Designing a minibinder for RPC9

The target is RPC9, a subunit of DNA-directed RNA polymerase III from Streptophyta, and the sequence used may be only one domain of it. Its binding site is mostly helical, with adjoining loops, and mixes hydrophobic and polar side chains. The binder is a helical protein of 92 residues.

Target sequence: MKVLDASAGLLTNFEVLEVLKERGTRTEADESGVPGPATPSEQKVHDYLVHSPAGTQTRKSIQTFTEAIKELELLKAEKLQMVNLRPSIPVEVHLVVEDCDERLTTDAVEALIATVDETLPPAPEAAGPTEDEAT

Starting binder: GRSRRMRAYARFKARLQNVLSRLALAIKSGASEDEIEEVVAEFLEIYFEIDEETFDEVIEYLEANGADSMVRQVKPHRKFKRDMARSLAERR

Computed backbone of the complex, before any changes:
């Protein structure tokens, strides 16, 4: 069962990362004589995604979140972006939900944030580039 | 200023979501390496089209509003654009 309805051609970043891992995002896996399935560009996409919220998510955590928010009148793309971007304060929710002031009450925004905190792990912090000091 | 930059960033995020989905679906459907590289080229074009100043202004806005989680997500995009531009300059 898919985490979100992908019939619109949209996948969570978690699902994209799973596909890349199945493809072997390392470049030296060609023992079968077939050209290696992962290209440097695919590896760069993988490296970006593992440092995003997708890097700490599980299918179960995403399913729990999407079930918890199913009653909210959000577009499918907005629910997907909630998962991908993990907004955790009101200003971040306003960046994900179009016309949020006109569609969600302050209480609904706060409830959404509480649901994010309860169900979606925060993005990894350990090795990702968090500042631009390393030129 | 800020409203224009925030709209540009929103468009960037939507396009990124779309192209990453298309990359994964092409891989799963067994698309040729040429077809996959076309999608990867679109991924790179998204970074070429958004200017670096947009990332700077989005980061400033997010910092001013205490949105540290999203600052940490935007900075890697800015770094990727910088690294990509440097790599292309060195290969030309």
């Amino acid at each position: 069962m898919k985490v979100l309805d992908a019939s619109a051609g949209l996948l969570t970043n978690f699902e994209v990362l799973e596909v890349l891992k199945e493809r072997g995002t390392r470049t030296e896996a060609d023992e079968s004589g077939v050209p290696g399935p992962a290209t440097p560009s695919e590896q760069k996409v993988h490296d970006y995604l593992v440092h995003s919220p997708a890097g700490t998510q599980t299918r179960k955590s995403i399913q729990t979140f999407t079930e918890a928010i199913k009653e909210l009148e959000l577009l499918k793309a907005e629910k997907l972006q909630m998962v991908n971007l993990r907004p955790s304060i009101p200003v971040e929710v306003h960046l994900v939900v179009e016309d949020c002031d006109e569609r969600l009450t302050t209480d609904a925004v706060e409830a959404l944030i509480a649901t994010v905190d309860e169900t979606l792990p925060p993005a990894p912090e350990a090795a990702g580039p968090t500042e631009d000091e390393a030129t | 200023g800020r409203s224009r930059r925030m709209r540009a960033y929103a468009r960037f995020k939507a396009r990124l979501q779309n192209v990453l989905s298309r990359l994964a679906l092409a891989i799963k459907s067994g698309a040729s390496e040429d077809e996959i590289e076309e999608v990867v080229a679109e991924f790179l074009e998204i970074y070429f089209e958004i200017d670096e100043e947009t990332f700077d202004e989005v980061i400033e806005y997010l910092e001013a509003n205490g949105a540290d989680s999203m600052v940490r997500q935007v900075k890697p995009h800015r770094k990727f654009k910088r690294d990509m531009a440097r790599s292309l300059a060195e290969r030309r």

All structures and effects described here come from computer predictions of the interface, not from measurements. Each candidate is made from the best design so far and compared with it, and mutations always belong to the binder.

1. The first candidate is Leu20Met/Phe43Tyr. Leu20, in helix 1, packs on target Val16, and Phe43, in helix 2, on target Val45. Predicted binding is about the same, so the starting design stays. Met20 reaches target Val45 and Tyr48 as well as Val16, while Tyr43 keeps Val45. Both replacements preserve a largely nonpolar surface, which may explain the tolerance.

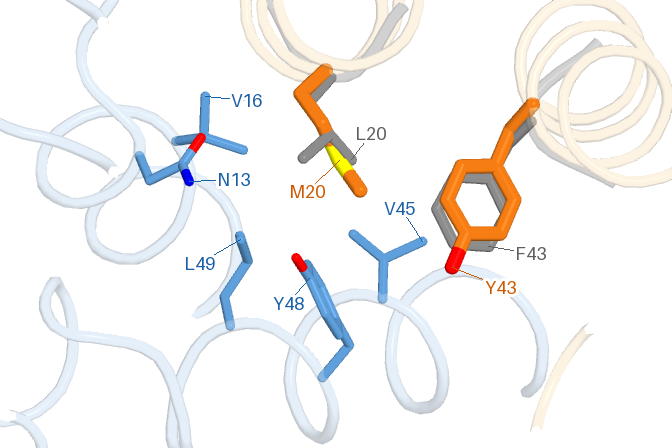
Leu20Met/Phe43Tyr near target Val16, Val45 and Tyr48, with old side chains gray, new ones orange and target residues blue. Throughout, dashed lines are the polar contacts of just the one model drawn; the discussion ignores those that don't recur across predictions.

2. Pro76Asp/His77Phe alters helix 4, where Pro76 rests on target Pro129 and His77 both packs on and hydrogen-bonds to target Tyr48. The modelled interface is essentially unchanged, and the pair is not kept. Asp76 only grazes target Tyr48 and His51. Phe77 cannot make the hydrogen bond but still covers Tyr48, now joined by binder Phe80, so packing may compensate.

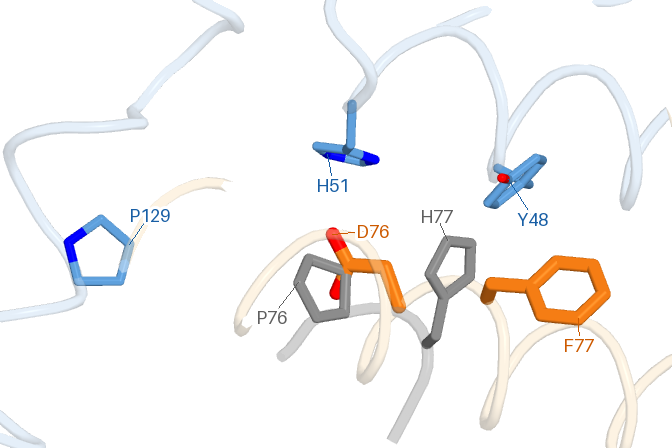
Pro76Asp/His77Phe with target Tyr48, His51 and Pro129.

3. Ala14Lys replaces a helix 1 residue that just brushes target Gln81. The candidate is predicted to bind about as well and is set aside. The lysine finds no lasting partner, suggesting that this position lies at the margin of the interface.

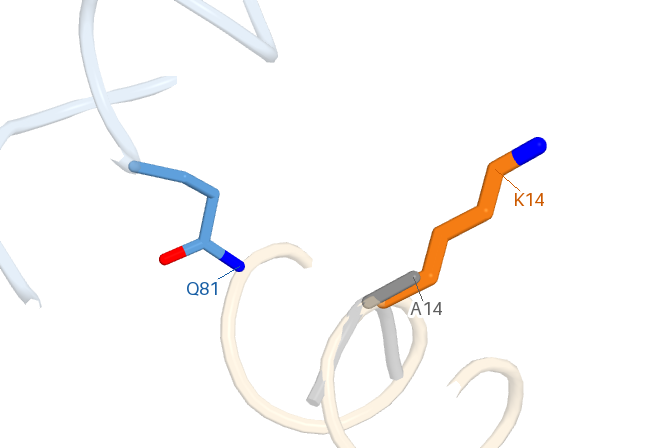
Ala14Lys beside target Gln81.

4. Met70Gln changes a helix 4 residue that packs on target Pro87 and Glu92 and hydrogen-bonds to Glu92 through its backbone. Predicted binding is weaker, and methionine stays. Gln70 still touches Glu92 and bonds to the backbone of target Leu85, but loses Pro87. A polar amide is probably a poor substitute for a nonpolar chain here, even with a new hydrogen bond.

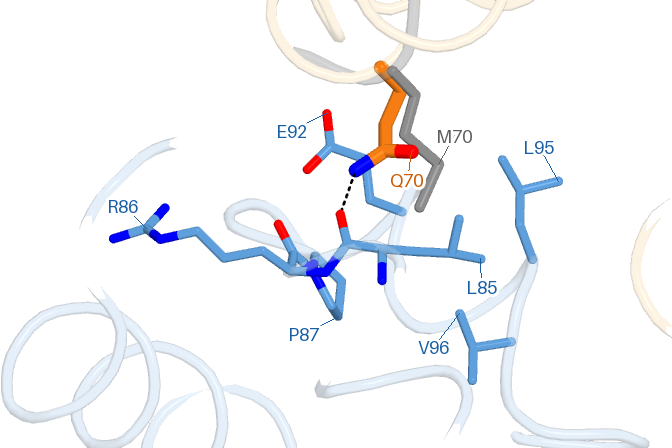
Met70Gln with target Leu85, Pro87 and Glu92.

5. Ala67Leu falls in the loop between helices 3 and 4, where alanine sits against target Glu92. The modelled interface deteriorates sharply, and the mutation is dropped. Leu67 adds contacts with target Ile89 and Val91, but binder Tyr61 loses Val91, and binder Met6 and Gln17 lose target Leu95 and Gln81. The larger side chain seems to make room for itself at the expense of other contacts.

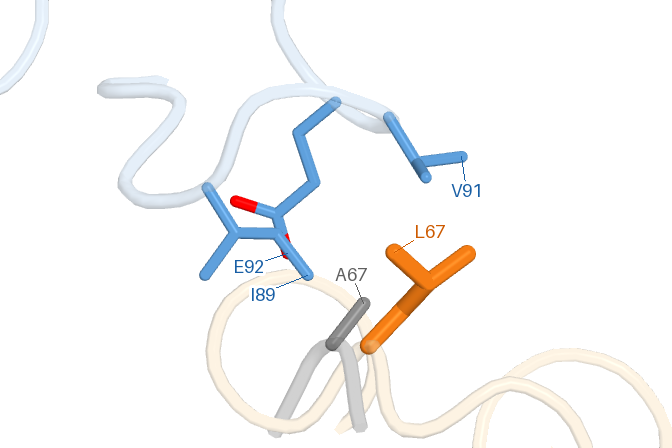
Ala67Leu with target Ile89, Val91 and Glu92.

6. Ala67Tyr puts an aromatic ring at the same position, next to target Glu92. By the model, this candidate is much less likely to bind, and it is discarded. Tyr67 lies on target Ile89 and Val91, but the binder shifts, and its Tyr61 and Asn65 both leave Val91. Together with the leucine result, this suggests little space at position 67.

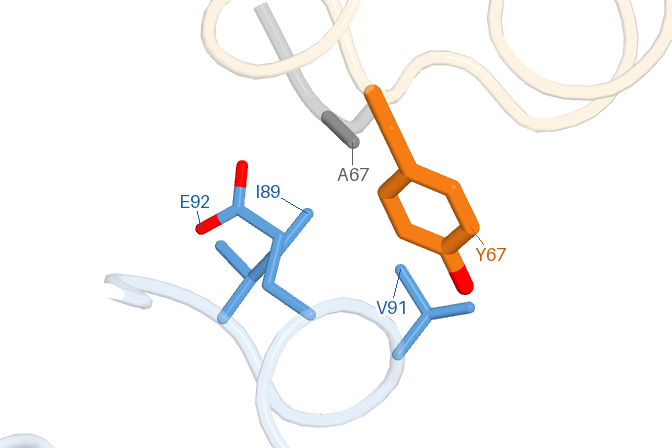
Ala67Tyr with target Ile89, Val91 and Glu92.

7. Val40Ile adds one carbon to a helix 2 side chain that packs on target Ser41. It is expected to leave affinity much as it is, so valine remains. Ile40 keeps Ser41 and also meets target Glu42. Extra nonpolar surface presumably gains little against such polar neighbors.

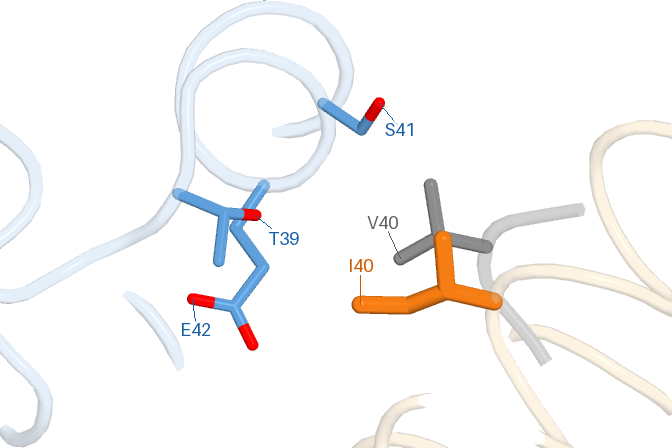
Val40Ile near target Thr39, Ser41 and Glu42.

8. In Glu37Leu/Gln73Thr, the original Glu37 of helix 2 scarcely reaches target Thr39. Gln73, in helix 4, packs on target Pro53 and Leu85 and hydrogen-bonds to the Leu85 backbone. The candidate is predicted to bind worse and is not kept. Leu37 has no stable contact, and Thr73 retains only the packing on Leu85. Threonine may be too short for the hydrogen bond, although either mutation could contribute to the loss.

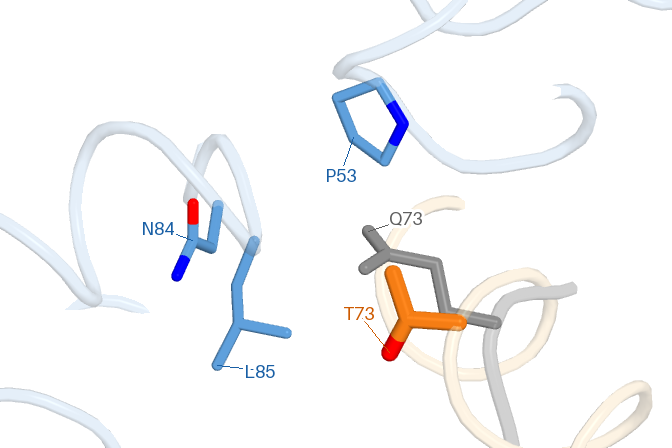
Gln73Thr with target Pro53, Asn84 and Leu85.

9. Lys75His changes a helix 4 residue with no regular partner on the target. Predicted binding is weaker, so lysine is retained. His75 makes only a glancing contact with target Glu131, and the contacts do not explain the result.

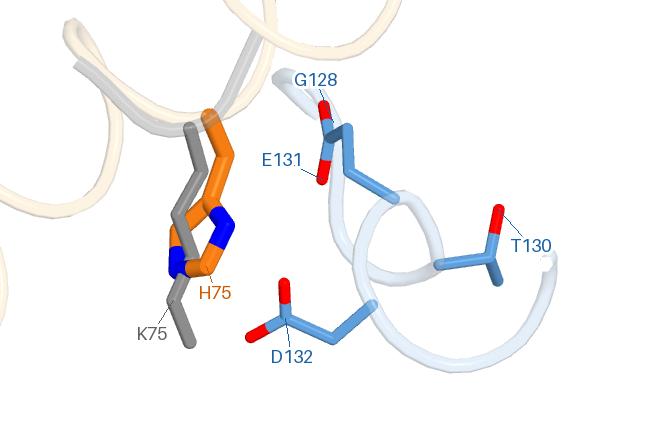
Lys75His near target Thr130, Glu131 and Asp132.

10. Ile27Thr alters helix 1 where it lies against target Val19 and Arg23. The modelled interface deteriorates, and isoleucine stays. Thr27 touches the same two residues, but it is smaller and carries a hydroxyl. It probably covers the valine and the aliphatic stem of the arginine less effectively.

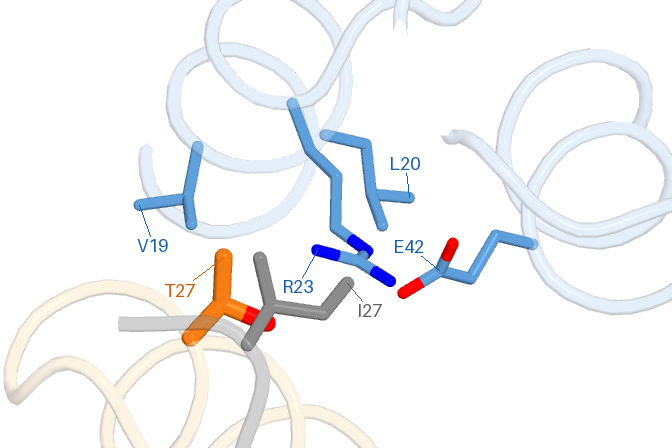
Ile27Thr with target Val19, Leu20 and Arg23.

11. Phe43Asp exchanges the ring that packs on target Val45 for a short acidic group. Predicted binding hardly changes, and the mutation is not adopted. Asp43 has no persistent target contact, but binder Leu20 takes up Val45, and binder Glu33 and Ile36 settle on target Thr39 and Glu42. These adjustments may make up for the missing ring.

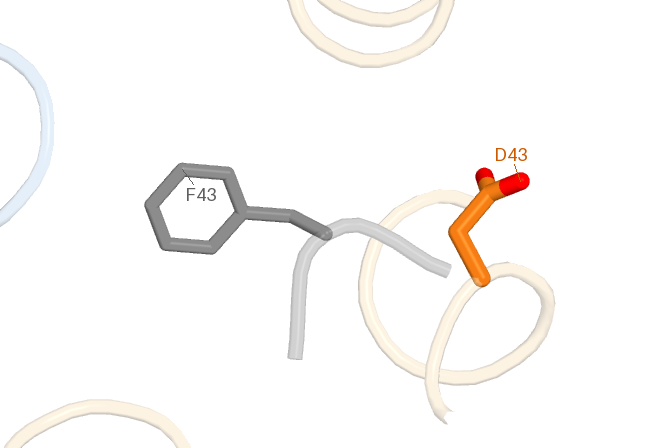
Phe43Asp, with the old binder laid onto the new pose and no target residue close enough to draw.

12. Ala67Glu/Gln73Met replaces both the alanine against target Glu92 and the glutamine that contacts target Pro53 and Leu85. The pair is expected to reduce affinity greatly and is dropped. The model cannot place this binder with confidence, so no new contacts can be assigned. Glutamate could crowd or repel Glu92, and methionine lacks the amide that bonded to Leu85, but these possible causes cannot be separated.

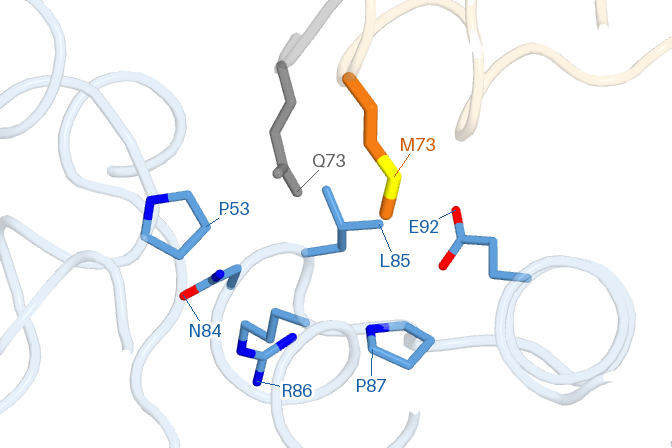
Gln73Met with target Pro53, Leu85 and Pro87.

13. Leu25Arg/Ala67Gly changes Leu25 of helix 1, which packs on target Gly9 and Leu11, along with the loop alanine at target Glu92. Predicted binding is stronger, and this becomes the best design so far, with both mutations carried forward. Arg25 keeps only Gly9, while Gly67 lightly touches target Ile89, Val91 and Glu92. Binder Met70 gains target Leu95 as binder Met6 loses it, and binder Gln17 bonds to the backbone of target Ala77. Glycine may let the loop settle more comfortably, consistent with the cost of larger residues there, but neither mutation is tested alone.

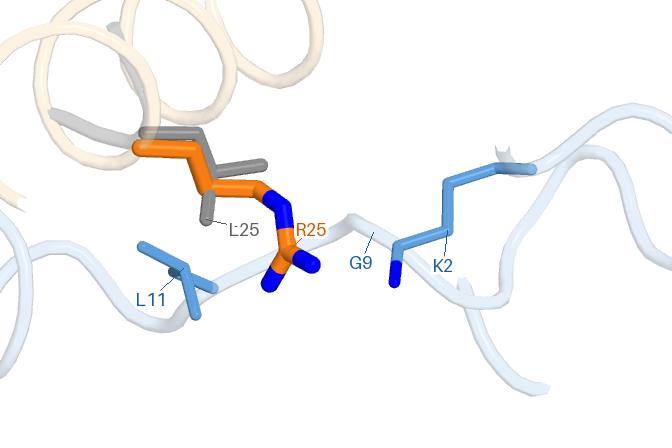
Leu25Arg near target Lys2, Gly9 and Leu11.

14. Ala14Ser adds a hydroxyl to the residue at the fringe of target Gln81. By the model, the candidate is about equally likely to bind, and alanine stays. Ser14 is just as loosely in contact with Gln81. As with lysine, the position appears to matter little.

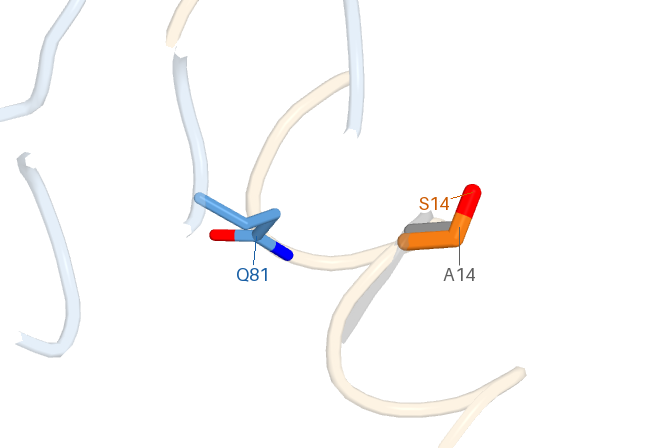
Ala14Ser beside target Gln81.

15. Met70Ala shortens a side chain that now packs on target Leu85, Pro87, Glu92 and Leu95. The candidate is predicted to bind far worse and is discarded. Ala70 only skims Glu92, the binder moves, and its Lys13 and Leu62 lose their contacts with target Leu95. Since glutamine also falls short, this patch appears to need both length and hydrophobic character.

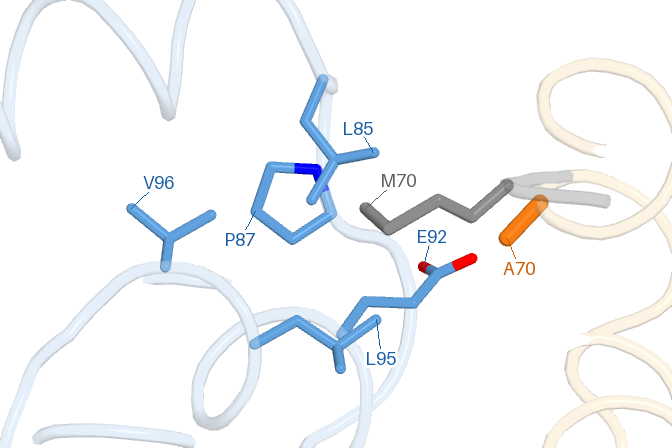
Met70Ala with target Leu85, Pro87, Glu92 and Leu95.

16. Ser21Tyr enlarges a helix 1 residue that packs on target Leu10 and Leu11 and hydrogen-bonds to the Leu11 backbone. The change is expected to reduce affinity, so serine remains. Tyr21 spreads over target Gly9, Leu10 and Leu11 without that bond, and binder Gln17 loses target Leu10, Ala77 and Gln81. The ring probably disturbs a close fit that the small hydroxyl allows.

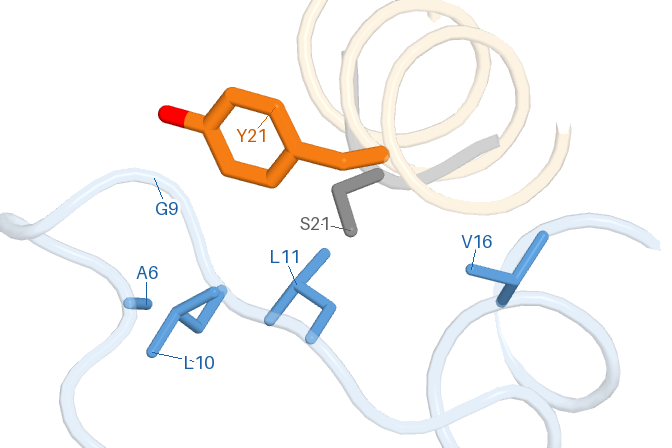
Ser21Tyr with target Gly9, Leu10 and Leu11.

17. Pro76Arg replaces the helix 4 proline, which in the best design so far rests on target Tyr48 and Thr130. The modelled interface improves, and the mutation is carried forward. Arg76 packs on target His51 and hydrogen-bonds to the backbones of Tyr48 and His51, although binder His77 loses its bond to Tyr48. Arginine's long reach and hydrogen-bond donors suit backbone carbonyls. The earlier aspartate, tested with His77Phe, offers neither, so the gain probably involves more than removing a proline from a helix.

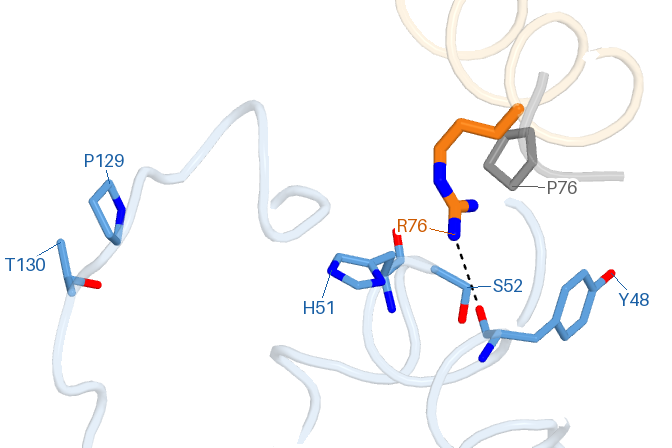
Pro76Arg with target Tyr48, His51 and Thr130.

18. Gln17Thr/Ile36His involves two helices. Gln17, in helix 1, packs on target Leu10 and Gln81 and bonds to the backbone of target Ala77, while Ile36, in helix 2, lies on target Glu42. Predicted binding is weaker, and the pair is not kept. Thr17 touches target Leu80 and bonds to Gln81, and His36 touches target Arg23 and bonds to Glu42. These new bonds may not repay the lost packing and backbone bond, though each mutation's share is unknown.

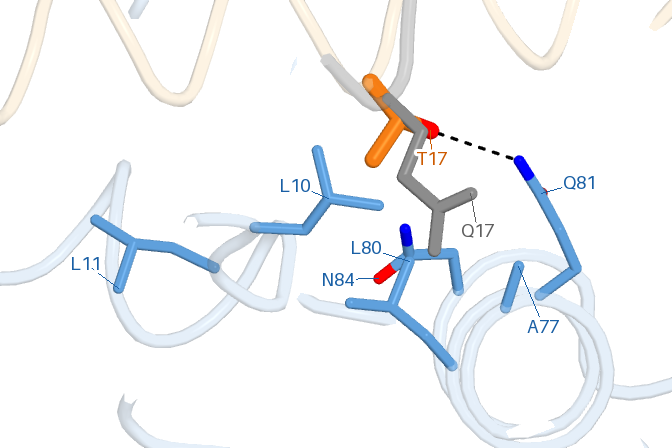
Gln17Thr with target Leu10, Ala77, Leu80 and Gln81.

19. Leu20Glu/Val40Ile changes the leucine on target Val16 and the valine that now contacts target Ser41 and Val45. The modelled interface deteriorates severely, and the candidate is dropped. Glu20 stays against Val16, Ile40 trades Val45 for target Glu42, and binder Phe43 and Tyr47 lose target Tyr48. Val40Ile alone is neutral in the starting design, so the likelier cause is a charge placed against a hydrophobic surface.

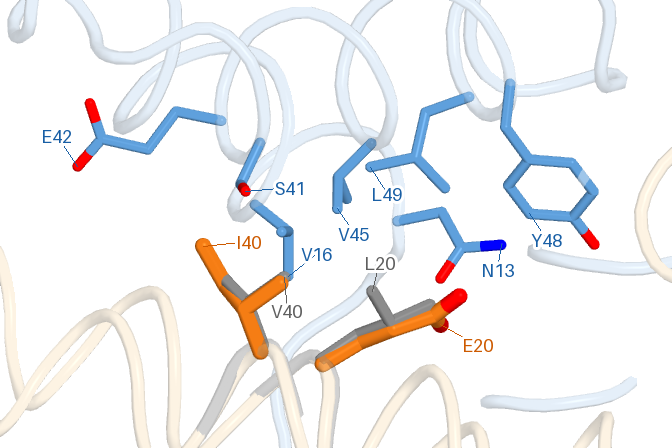
Leu20Glu/Val40Ile with target Val16, Ser41, Glu42, Val45 and Tyr48.

The best design overall is candidate 17, which carries Leu25Arg/Ala67Gly/Pro76Arg. It is predicted to bind far better than the starting design, and its interface is modelled with confidence.

Final binder: GRSRRMRAYARFKARLQNVLSRLARAIKSGASEDEIEEVVAEFLEIYFEIDEETFDEVIEYLEANGGDSMVRQVKRHRKFKRDMARSLAERR

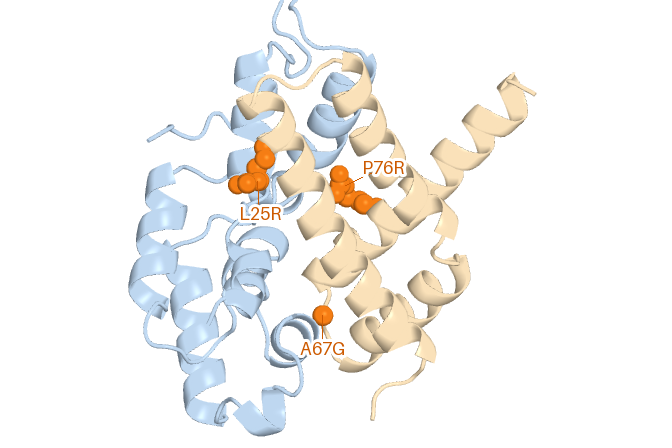
The whole final complex, with the target pale blue, the binder pale orange and side chains that differ from the start as orange spheres.

Against RPC9, the predictions favor hydrophobic side chains at three binder positions: a long one such as Met70 among target Leu85, Pro87 and Leu95, leucine or methionine at 20 against target Val16, and Ile27 against target Val19 and Arg23. They also favor polar side chains that reach the target backbone, namely Ser21 to Leu11 and Arg76 to Tyr48 and His51, and probably Gln17 to Ala77 and Gln73 to Leu85. Binder position 67 should stay very small, with glycine favored in combination with Arg25. Positions 14 and 43 tolerate varied chemistry, and 40 accepts valine or isoleucine. The changes to avoid are bulk at 67 or 21, a shorter or more polar residue at 70 or 27, histidine at 75 and, most likely, a negative charge at 20.